Q: The target is a fungal ATP phosphoribosyltransferase, or one domain of it: MTAPLQKFKLIFFVPASALTPCKAAIFSAGAGRYPGYTECCFTSRGTGQFRPIEGADPHIGKVGALEEVDEWRVETVCVGRETVGRVVEALKKAHPYEEPAYDVYRMEDF

The starting minibinder has 69 residues: SYLDFFKKLYPDFDPEPPFEFDNDALFVARPKGEDDEDTYYIFVFTFTEDENGNLSAEEKIFKAKKERR

Folding the sequences together gives this model.
């Protein structure tokens, strides 16, 4: 009898133009799979914000000014460390930014 | 290999090494000789094998563009 693999919640942020291809990439790498279901995720639209400080690249806003960007937030589950590692690498290859915004959370088995 | 399969189907594209999982393969590729370095294509293949061992593939293709900072 084998213990269940650790589940991880992947959350990433993406502009609208790349939403569909990034979803396809992470699903092909193994995200969002359950018994009887594939391509499982939740997607929501929102506004990201940041304020650049000294040392920021001036091509993205200007120091001291609050920047707001429309973006999509995608949440999905990855089963196992090997899977979430593979999924994150696939996301990086498909994502239009060189450093995509994403987070990985360990899920409690409740 | 899935890479050899891709090169046969899309000889005009220059792919990165694929990501493979289960029956899926993901290729990120650019057209050969293309001057637009920001444009990429994302190919997603899903392979199925029939009872005789024959492979078939369904594919989704997306045009994408890198966004510089």
């Amino acid at each position: 009898m084998t213990a269940p693999l650790q589940k991880f919640k992947l959350i990433f942020f993406v502009p609208a133009s790349a939403l569909t291809p990034c979803k396809a990439a992470i699903f092909s790498a193994g995200a969002g799979r359950y018994p009887g279901y594939t391509e499982c995720c939740f997607t929501s639209r929102g506004t990201g914000q940041f304020r650049p400080i000294e040392g920021a690249d001036p091509h993205i806003g200007k120091v001291g000014a609050l920047e707001e960007v429309d973006e999509w937030r995608v949440e999905t589950v990855c089963v196992g460390r090997e899977t979430v590692g593979r999924v994150v690498e696939a996301l990086k290859k498909a994502h239009p930014y060189e450093e995509p915004a994403y987070d990985v959370y360990r899920m409690e088995d409740f | 290999s899935y890479l050899d399969f891709f090169k046969k189907l899309y000889p005009d594209f220059d792919p990165e090494p694929p990501f493979e999982f289960d029956n899926d393969a993901l290729f990120v590729a650019r057209p050969k000789g293309e001057d637009d370095e920001d444009t990429y294509y994302i190919f997603v293949f899903t392979f199925t094998e029939d009872e005789n061992g024959n492979l078939s593939a369904e594919e989704k293709i997306f045009k994408a563009k890198k966004e510089r900072r």

Where do they meet?

A: The binder's strands lie across two target helices, one carrying A24, S28 and A29, the other R86, A90, K93 and A94. Nearby target loops supply R33, H95, P96 and Y97. All structures and binding effects here are computed, not measured.

Q: What do L26P and K60A do? In the binder's strands, L26 rests on target A25 and A90, and K60 grazes target E39.

A: Predicted affinity decreases sharply, and the candidate has no reliable modelled placement. Proline probably disrupts the strand and its hydrophobic packing, though K60A could contribute.

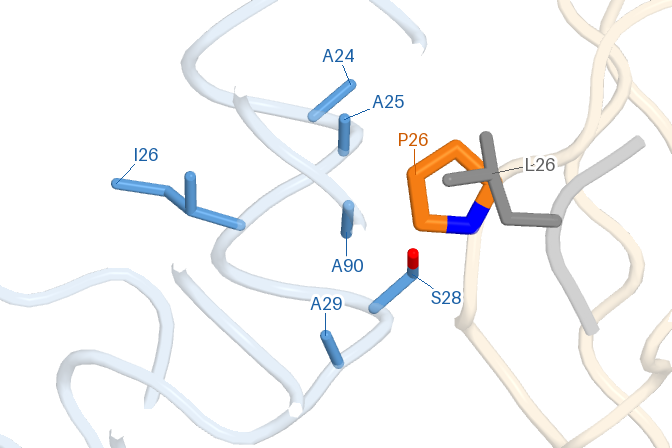
L26P is overlaid on the earlier pose, with the old side chain gray, the new one orange, and target residues including A25 and A90 blue. These views use one predicted model apiece and draw its polar contacts as dashes; the description keeps to bonds found in a majority of the models.

Q: What about D22E with E67Q, both in loops? Binder D22 forms a salt bridge with target R33, while E67 hydrogen-bonds to target S17 and the P96 backbone and lies against P96 and Y97.

A: This candidate is predicted to bind better and becomes the parent sequence. E22 keeps the bridge, and Q67 keeps the P96 and Y97 contacts without the S17 bond. Binder D24 loses its own bridge to R33. Neither replacement can be credited alone.

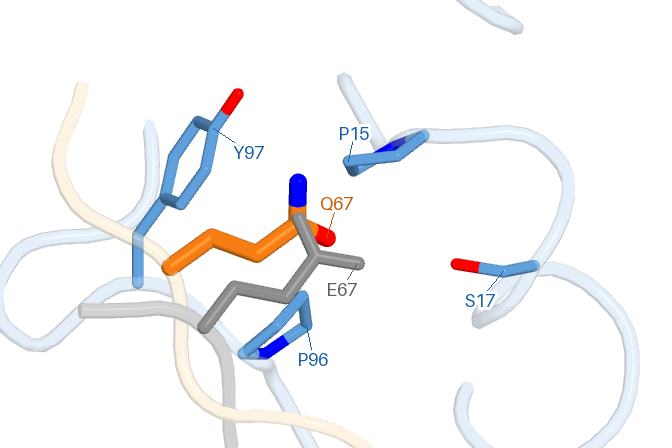
E67Q is shown with target P15, S17, P96 and Y97.

Q: And D24N, at a strand position touching target S28?

A: Predicted affinity increases, so D24N joins the parent sequence. N24 still touches S28 and adds a hydrogen bond to its backbone. The amide may help because it can donate such a bond, which aspartate cannot.

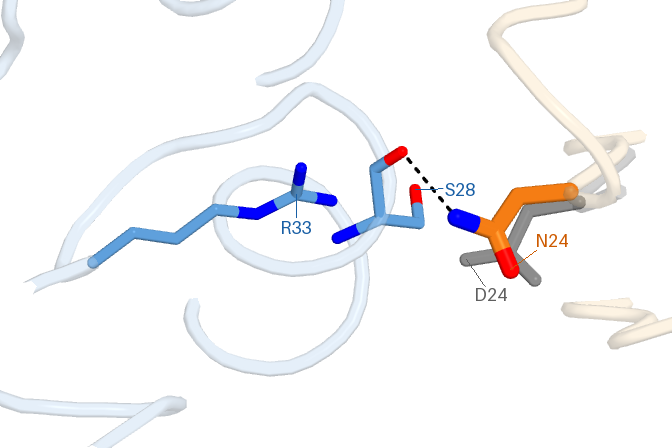
D24N is shown with target S28 and R33.

Q: How does E22L fare with N24D? Binder E22 pairs with target R33, and N24 has that backbone bond.

A: Predicted affinity is much lower. L22 only brushes R33, while D24 bridges to it but loses the S28 bond. A bridge from position 24 apparently cannot make up for the combined losses.

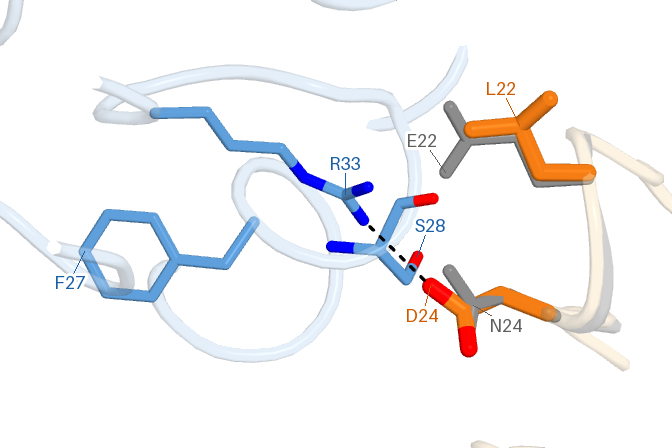
N24D and E22L appear beside target F27, S28 and R33.

Q: What if E22D, at the R33 bridge, accompanies F62L? Binder F62 sits in a strand against target T20, P21 and A24.

A: The candidate is predicted to bind worse. D22 retains the bridge, but L62 no longer reaches A24, so reduced coverage of that helix is a plausible cause.

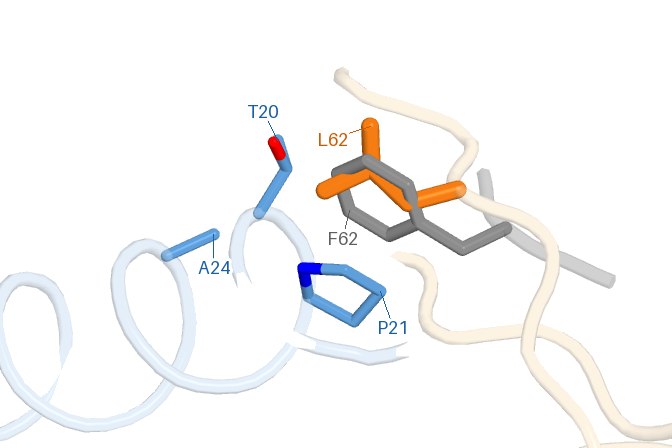
F62L is shown with target T20, P21 and A24.

Q: And F21E with R69M? Binder strand residue F21 contacts target A29 and R86. Terminal R69 touches target I60 and Y97 and pairs with E71.

A: Predicted affinity decreases greatly. E21 bridges to target R33 and keeps R86 but leaves A29, while M69 merely skims target D57. Lost packing at both positions and the missing E71 bridge may outweigh the new charge pair.

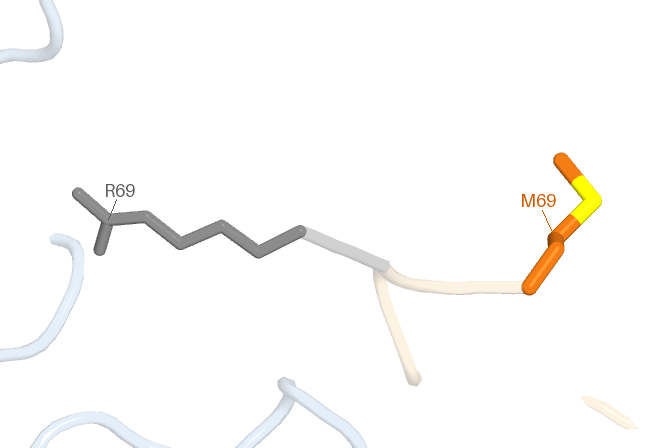
R69M is shown with the old binder overlaid on the new pose.

Q: What happens with F19Y and Q67R? Binder F19, in a strand, contacts target A29, R86, E89, A90 and K93, and Q67 lies against target P96 and Y97.

A: Predicted affinity is lower. Y19 loses E89, whereas R67 keeps the old contacts and adds target P15. The added hydroxyl may fit poorly against the helices, but its effect isn't isolated.

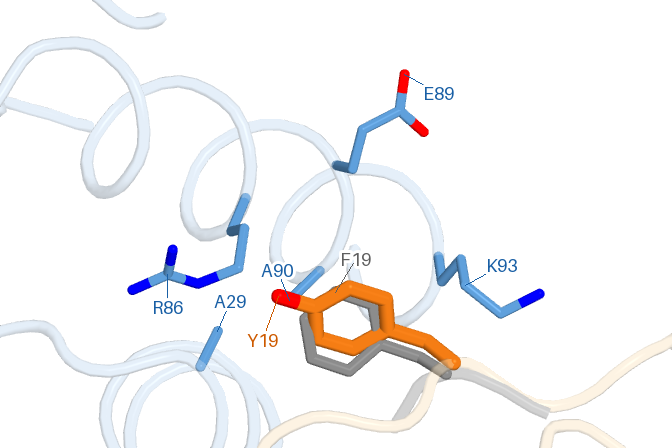
F19Y appears among target A29, R86, E89, A90 and K93.

Q: How about F21H alone, replacing the ring on target A29 and R86?

A: It is predicted to bind worse, although H21 keeps both contacts and hydrogen-bonds to R86. This patch seems to prefer a more hydrophobic ring.

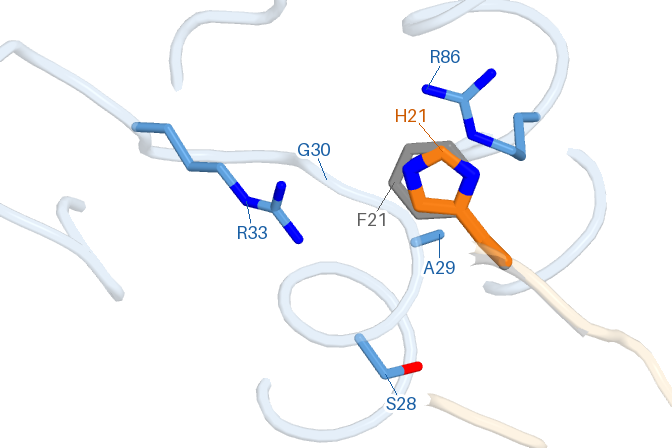
F21H is shown near target A29, R33 and R86.

Q: Binder strand residue Y40 hydrogen-bonds to the backbone of target A94. What does Y40E do?

A: Predicted affinity decreases. E40 makes no lasting target contact. The cost could come from the lost bond, the lost ring or the added charge.

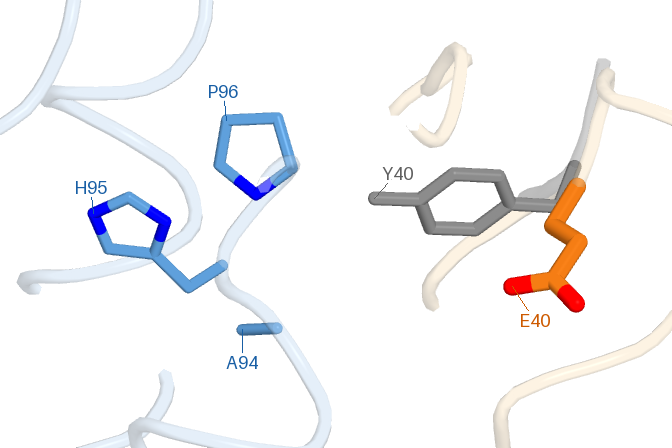
Y40E is shown with target A94, H95 and P96.

Q: And Y40H, replacing that same partner of A94?

A: Predicted affinity is essentially unchanged, and the parent sequence keeps Y40. H40 also lacks a lasting contact, so the bond seems dispensable. Glutamate's charge or lack of a ring better explains its penalty.

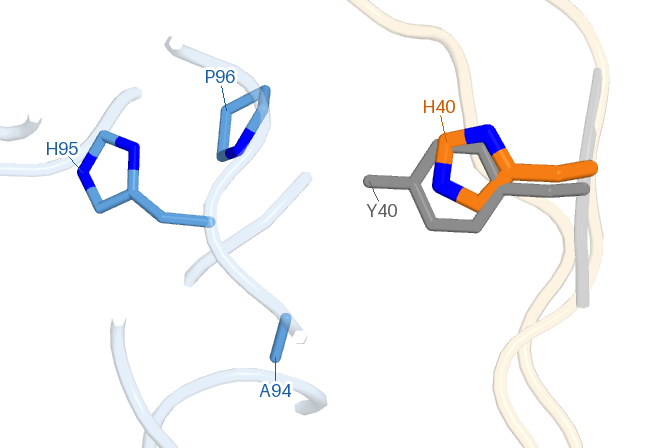
Y40H is shown with target A94, H95 and P96.

Q: What about F21W with I42L? Binder F21 meets target A29 and R86, and strand residue I42 meets target A94.

A: This pair is predicted to bind worse. W21 adds target S28 and L42 adds target P21, but binder E22 loses its salt bridge and N24 its bond to S28. The bulkier ring may displace its neighbours.

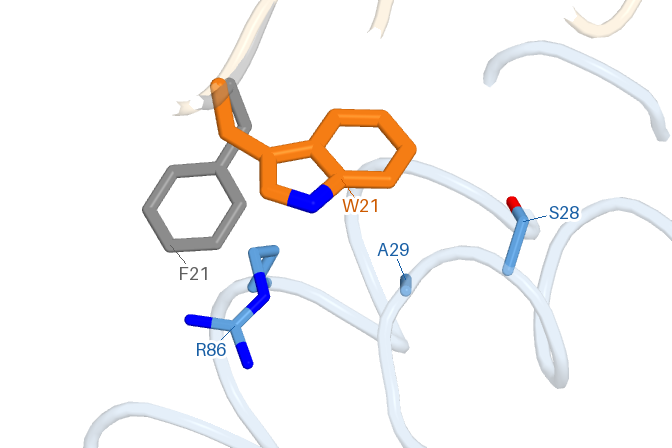
F21W appears with target S28, A29 and R86, with the old binder overlaid on the new pose.

Q: And R68L with R69L in the binder's tail? R68 grazes target I60, while R69 contacts target I60, Y97 and E71.

A: Predicted affinity is lower. L68 settles against target H59, and L69 against target F50 and Y97. That packing may not repay the lost salt bridge to E71.

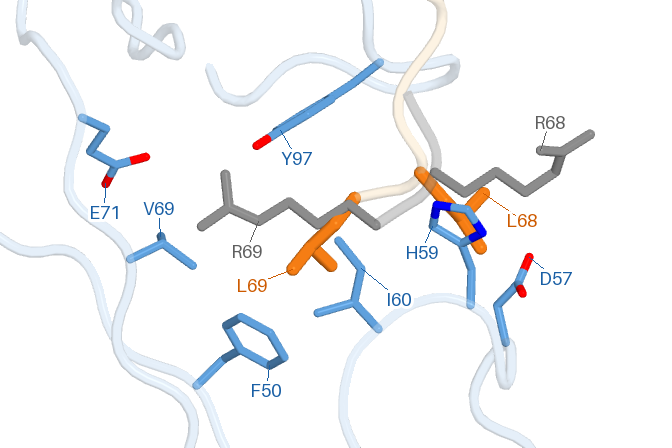
R68L and R69L appear near target F50, H59, I60, E71 and Y97.

Q: What do E22Q and K66I do? Binder E22 pairs with target R33, and loop residue K66 lightly touches target P96 and E98.

A: Predicted affinity decreases steeply, and no dependable bound arrangement emerges. Neutralizing position 22 is a likely contributor, consistent with the E22L candidate, though both carry a second replacement.

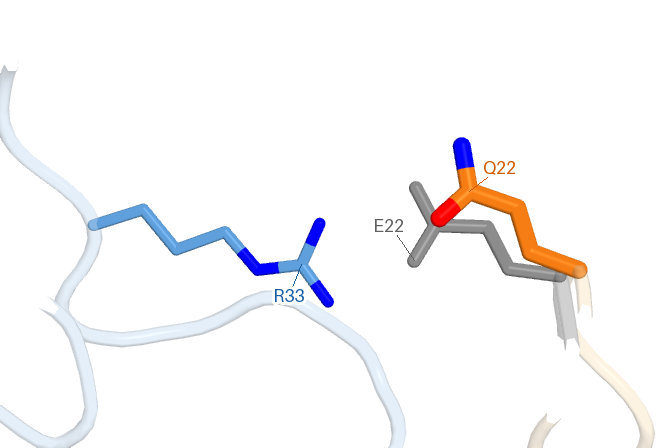
E22Q is overlaid on the earlier pose beside target R33.

Q: How about L9K with F19V? Binder L9, in a helix, has no persistent target contact, and F19 touches target A29, R86, E89, A90 and K93.

A: This candidate is predicted to bind far better and becomes the parent sequence. K9 stays off the interface, and V19 keeps all those contacts except A29. Binder F21 gains target G30 and Y40 bonds to the target H95 backbone, while N24 loses its S28 bond. Valine suits strands and may let the sheet seat better, but K9 could contribute indirectly.

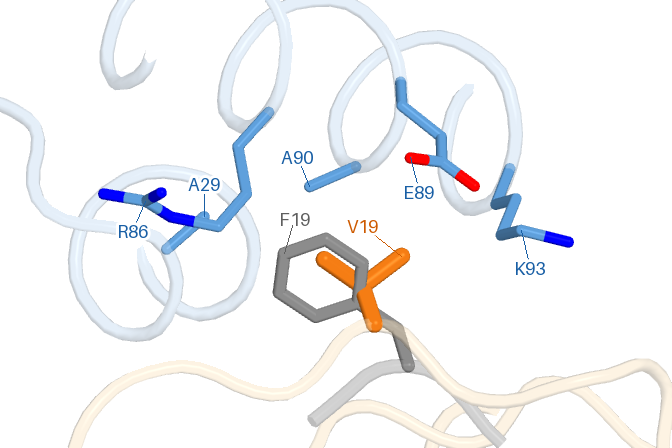
F19V appears among target A29, R86, E89, A90 and K93.

Q: And the loop replacements P17Q and E22D? Binder P17 hydrogen-bonds through its backbone to target K93, and E22 bridges to target R33.

A: Predicted affinity stays about level, so neither is carried forward. Both interactions persist, suggesting that the backbone bond doesn't need proline and that either acid serves at 22.

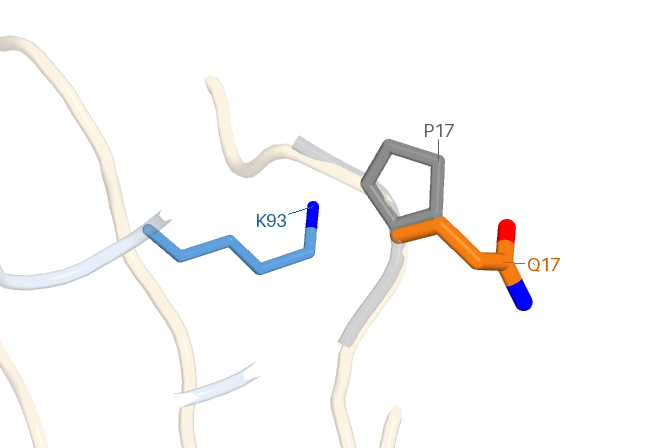
P17Q is shown with target K93.

Q: What do F21W and I42L do in this parent sequence, where F21 touches target A29, G30 and R86, and I42 touches target A94?

A: Predicted affinity decreases again. W21 adds target R33 and L42 keeps A94, but binder P17 loses its bond to target K93. Crowding by tryptophan could explain both results, though I42L may share responsibility.

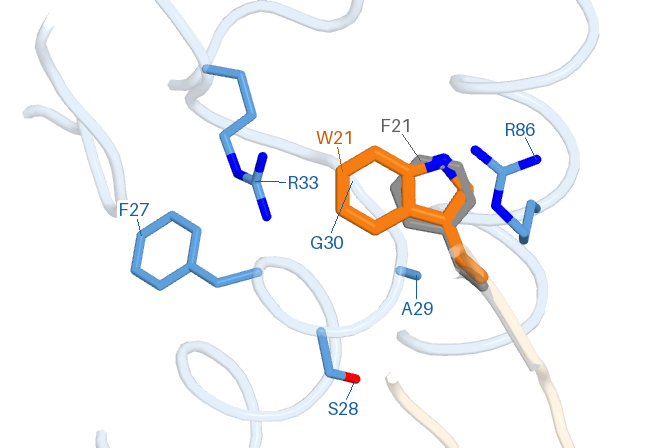
F21W is shown near target A29, G30, R33 and R86.

Q: Which design ranks highest overall?

A: The one carrying L9K, F19V, D22E, D24N and E67Q, which is predicted to bind far better than the start and has a confidently modelled interface: SYLDFFKKKYPDFDPEPPVEFENNALFVARPKGEDDEDTYYIFVFTFTEDENGNLSAEEKIFKAKKQRR

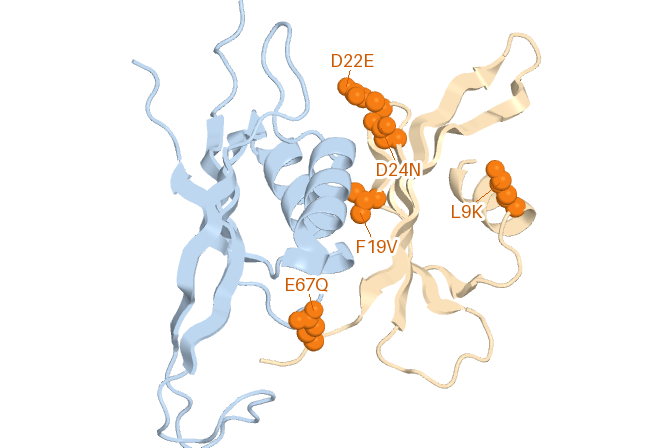
The whole complex shows the target in pale blue and the binder in pale orange, with side chains that differ from the start as orange spheres.

Q: What does this target want from a binder?

A: The predictions favor a hydrophobic sheet face over the target's alanine-rich helices, with compact valine at binder position 19 and phenylalanine at 21 and 62, supported by L26, V28, I42 and V44. Around that face, they favor an acid at binder position 22 for target R33, asparagine at 24 beside target S28, and tyrosine or histidine at 40. Binder E16 and the P17 backbone hold target K93, while Q67 lies along target P96 and Y97.

They disfavor histidine at binder position 21 and glutamate at 40. With less certainty, because the replacements come in pairs, they also argue against proline at 26, an uncharged residue at 22, glutamate or tryptophan at 21, and exchanging the tail arginines for hydrophobic residues.